Mutations in a minibinder against an Alteromonas AlkB family protein

The target was an alpha-ketoglutarate-dependent dioxygenase of the AlkB family, from Alteromonas.

Target sequence: MQSSFFDLQSNQLEPMILPMQDATVAYVPGWIASRRADDYYHHLTQSLSWSQDTIKLYGKEHLIPRLQAWYGDPQSTYRYSGMTLAPLPWEPVLDELKVLCSEYCENGFNAVLANWYQHGQHSMGMHSDDEPELGIKPIIASLSFGADRVFIFKHKKTKQQVKVTLTHGSLLIMSGETQRYWQHGINKTAKPIGGRLNLTFRRVSHDHTATNYR

Starting binder sequence: MTALEIIEAKFSKYVDDYIAYMALMFYPDATKGFDDRAFLADMEAQAAELLSLLKEYGDKGLLTPEQVKFYTDGTYEILDQVEFAVQGADEDNQ

All structures and binding effects described here, however plausible, were computed rather than measured.

1. The first variant combined G88S and D92Q in binder helix 3. G88 had grazed target N187 and K188, while D92 had hydrogen-bonded to target T189 and the A190 backbone. Predicted binding was weaker than for the starting design. S88 bonded to the target K188 backbone, but Q92 merely rested against T189. Losing the aspartate's hydrogen bonds may have outweighed the gain, although the mutations were not separated.

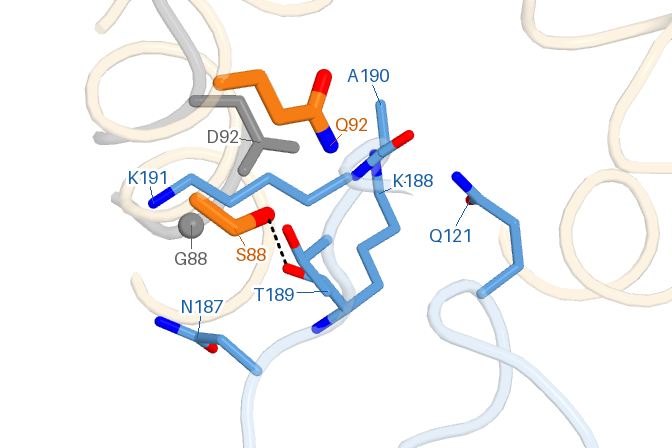
G88S and D92Q near target N187, K188, T189 and A190, with old side chains gray, new ones orange and target residues blue. The close-ups each come from a single predicted structure, whose polar contacts are dashed; only those that persist from model to model count as bonds in the text.

2. D92I replaced only the binder aspartate that bonded to target T189 and A190. The mutation was computed to be unfavorable. Isoleucine touched both residues without hydrogen bonding, suggesting that this target loop needed a polar partner.

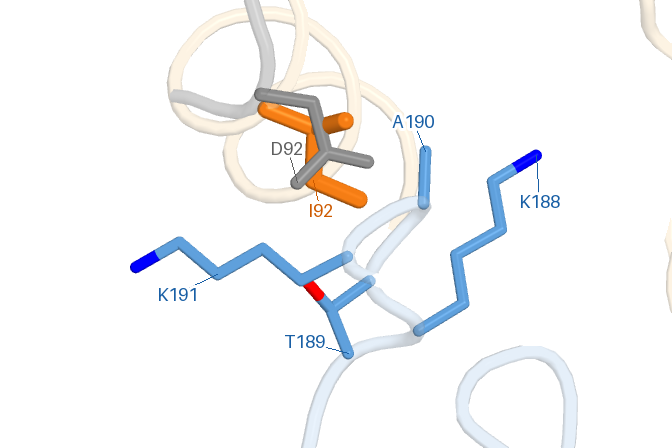
D92I beside target T189 and A190.

3. In binder helix 2, D36E lengthened the side chain that formed a salt bridge with target K188. Predicted binding was essentially unchanged, and the starting design was retained. Glutamate preserved the bridge, so charge probably mattered more than length.

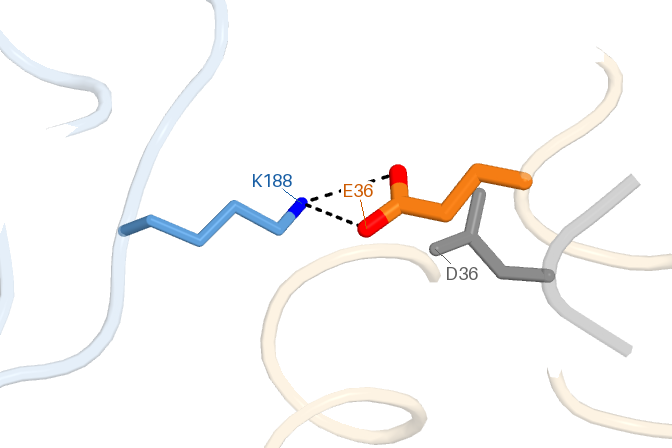
D36E with target K188.

4. M25L and F26N were introduced together in binder helix 1, where M25 had contacted target P65 and Q121, and F26 had lain against target L63. The predicted effect was positive, and this became the best design so far. L25 kept the methionine's partners and added target K188, while N26 hydrogen-bonded to target Q52 and H122. A small amide may have suited these polar neighbors better than an aromatic ring, but neither mutation could be credited alone.

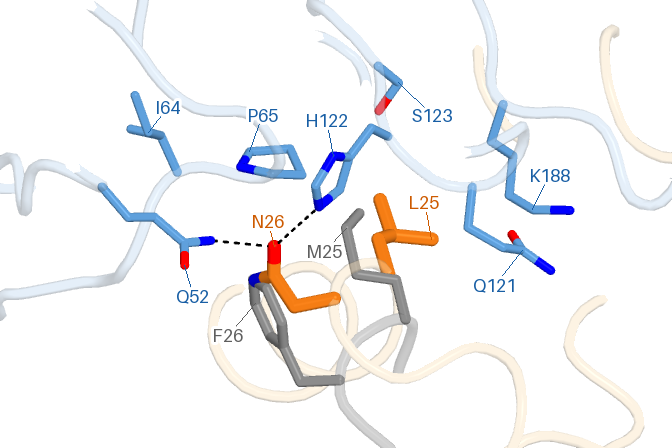
M25L and F26N among target Q52, P65, Q121, H122 and K188.

5. Q87R replaced a glutamine in binder helix 3 that hydrogen-bonded to target Q161. Relative to the best design so far, predicted binding was weaker. Arginine only brushed Q161, making loss of the hydrogen bond a likely cause.

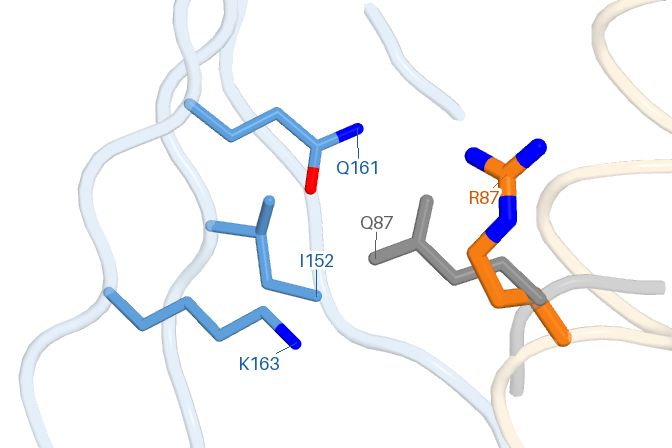
Q87R near target I152, Q161 and K163.

6. N26Q added a methylene group to the binder amide that bonded to target Q52 and H122. This was computed to be unfavorable. Q26 kept the Q52 bond, exchanged H122 for the target L63 backbone and contacted target P65. Binder L25 lost P65, and binder V15 and I78 lost target L57, so the longer side chain may have disturbed the wider fit.

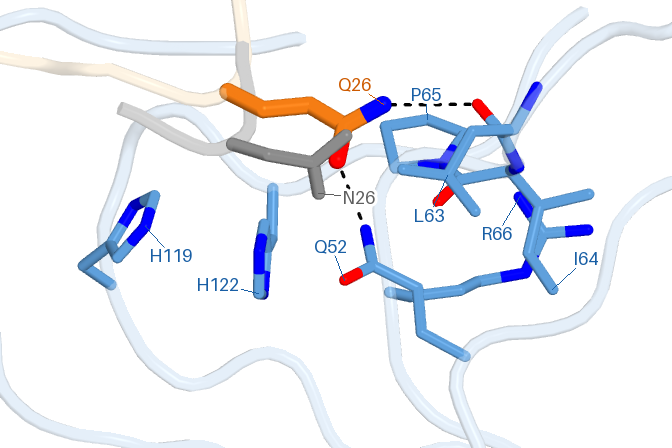
N26Q with target Q52, L63, P65 and H122.

7. F11L removed an aromatic ring in binder helix 1 that rested against target Y58. The predicted effect was neutral, and the mutation was not kept. L11 had no persistent target contact. The ring was perhaps dispensable because other binder residues, including V15, F70 and I78, also surrounded Y58.

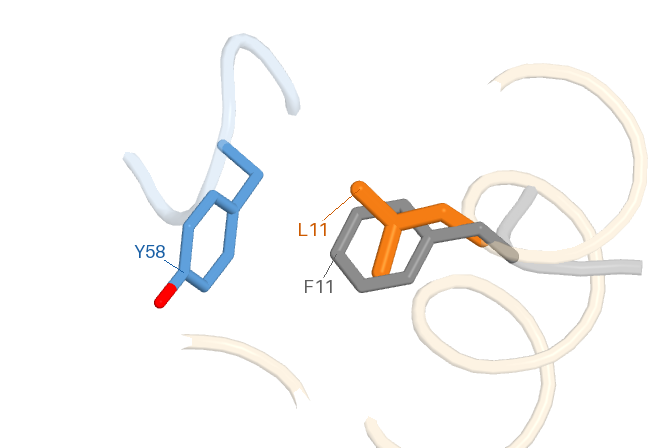
F11L beside target Y58.

8. S12W and I19R altered binder helix 1, where S12 had hydrogen-bonded to target K60 and I19 had lain against target K60 and H62. Predicted binding was much weaker. The binder adopted a different pose, with W12 against target R79, P132 and E133, and R19 contacting target Y80 and bonding to the R79 backbone. Added bulk, or positive charge near K60, may have disfavored the original arrangement.

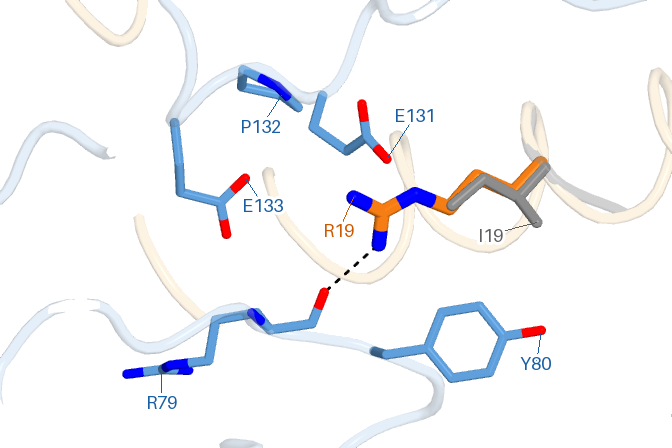
I19R with target R79, Y80, P132 and E133, the old binder superimposed on the new pose.

9. The next variant paired L25D with A85S. Binder L25 had contacted target P65, Q121 and K188, while A85 in helix 3 had grazed target N187. Predicted binding stayed about the same, and neither mutation was retained. D25 formed a salt bridge with K188 and a hydrogen bond to target S123, whereas S85 made only marginal contact. The new polar interactions may have offset the lost leucine packing.

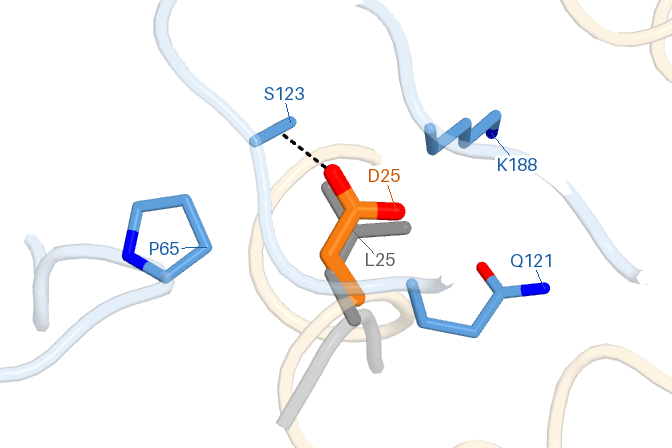
L25D among target P65, Q121, S123 and K188.

10. E77V and Q87H replaced residues in binder helix 3 that hydrogen-bonded to target Y58 and Q161, respectively. Together they had a negative predicted effect. V77 scarcely reached Y58, and H87 had no lasting target contact. Either lost bond could have contributed, and the result agreed with the earlier sensitivity of position 87.

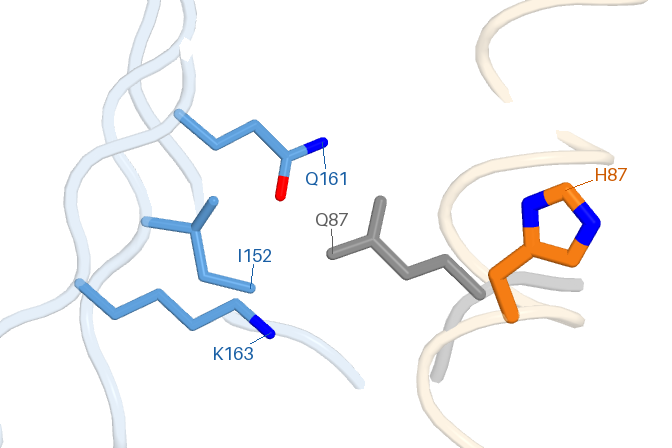
Q87H near target I152, Q161 and K163.

11. A30G removed a methyl group from the loop between binder helices 1 and 2, where alanine had made no consistent target contact. Predicted binding was much stronger, and this became the best design so far. G30 only skimmed target Q121, while binder N26 gained a backbone hydrogen bond to target H119 and lost its bond to target H122. These contacts did not readily explain so large a gain. Glycine's backbone freedom may have let the loop settle more favorably.

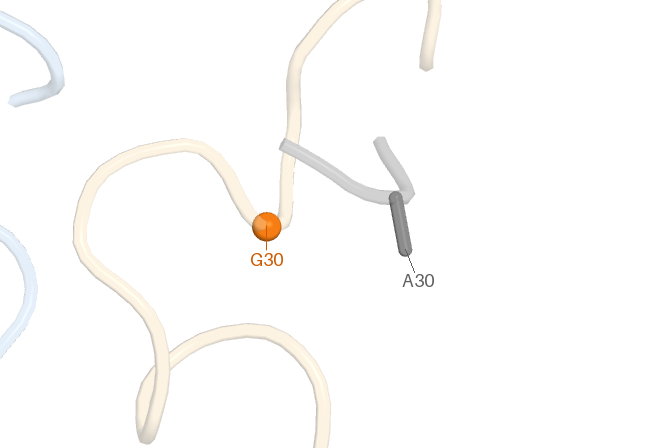
A30G, with the old binder superimposed on the new pose.

12. Y27R was combined with Q87R. Y27 in the binder loop had lightly touched target H119 and Q121, and Q87 had bonded to target Q161. The pair was computed to be unfavorable. R27 remained as peripheral as the tyrosine, and R87 had no stable target contact. Because Q87R alone had weakened predicted binding, the missing Q161 bond was again a plausible cause.

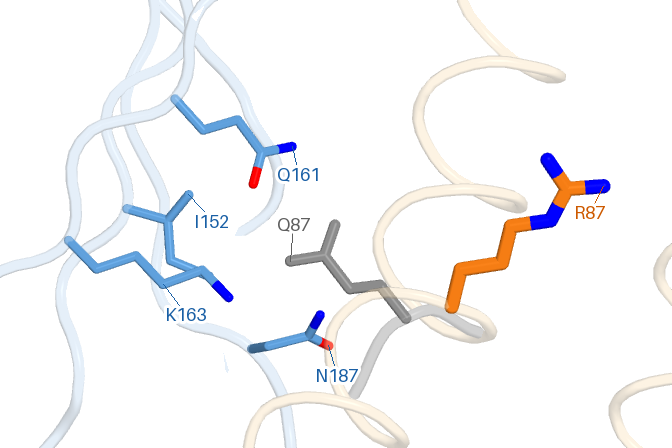
Q87R with target I152, Q161, K163 and N187.

13. Y21H placed a smaller ring in binder helix 1, where tyrosine had leaned against target K188. There was little change in predicted binding, and tyrosine was retained. H21 hydrogen-bonded to K188, apparently trading packing for a polar interaction of similar value.

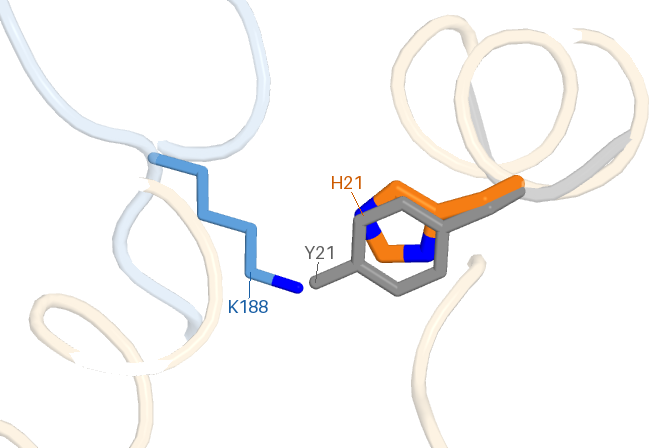
Y21H beside target K188.

14. D36E and A85S were tested together. Binder D36 had formed a salt bridge with target K188, and A85 had grazed target N187 and K188. The combination was computed to be neutral and was not carried forward. E36 preserved the bridge, and S85 added a backbone hydrogen bond with K188, which perhaps offered little at an already well-engaged residue.

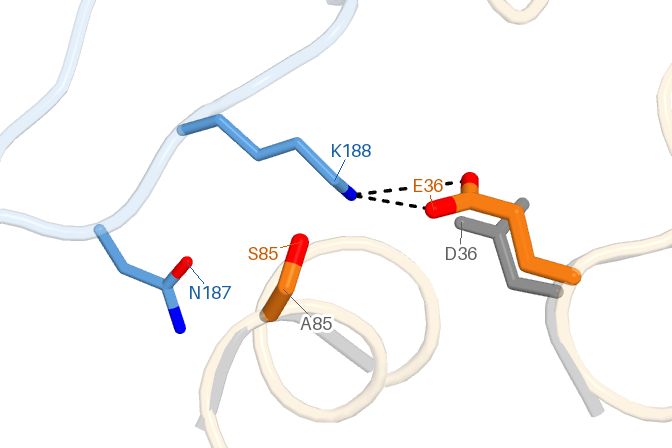
D36E and A85S near target N187 and K188.

15. P28Y and D36W replaced a binder loop proline that rested on target H119 and the aspartate paired with target K188. The predicted effect was negative. Neither aromatic residue maintained target contact, and binder N26 lost its bonds to target Q52 and H119 while bonding to K188. The missing salt bridge, a reshaped loop or both may have been responsible.

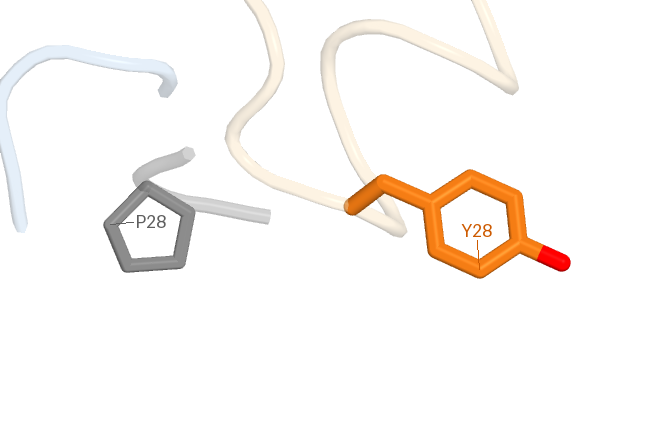
P28Y, with the old binder superimposed on the new pose.

The best design overall carried M25L, F26N and A30G. Its predicted binding was much stronger than that of the starting design, and its interface was modelled with confidence.

Final binder sequence: MTALEIIEAKFSKYVDDYIAYMALLNYPDGTKGFDDRAFLADMEAQAAELLSLLKEYGDKGLLTPEQVKFYTDGTYEILDQVEFAVQGADEDNQ

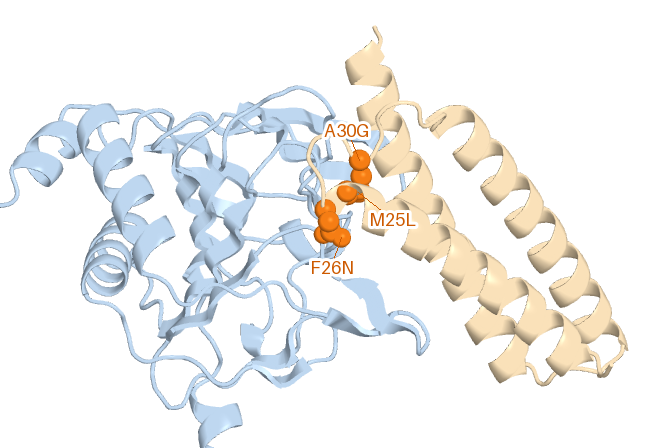
The final complex, with the target pale blue, the binder pale orange and side chains differing from the start as orange spheres.

Against this target, the predictions favored specific polar partners: binder Q87 for target Q161, binder D92 for target T189 and A190, and probably an acidic residue at binder position 36 for target K188. They also favored glycine at binder loop position 30, and leucine at 25 together with asparagine at 26. Binder position 11 tolerated leucine, 21 histidine, and, in paired mutations, 25 aspartate and 85 serine.

The modelled interface also rested on hydrophobic and aromatic side chains. Binder V15, Y18, I19, M22, F70 and I78 covered the target surface formed by L57, Y58, K60, H62 and P65, while binder F84 lay against target G125, M126, I152 and G185 to N187. Binder D16 and E91 formed salt bridges with target K60 and K163, respectively. Apart from I19, these binder residues were not mutated, so their importance was inferred from contacts alone.

The predictions argued against sacrificing the hydrogen bonds at binder positions 87 and 92, lengthening the amide at 26, or placing large aromatic residues at both 28 and 36. Least favored was the combination of bulk at 12 and positive charge at 19, facing target K60.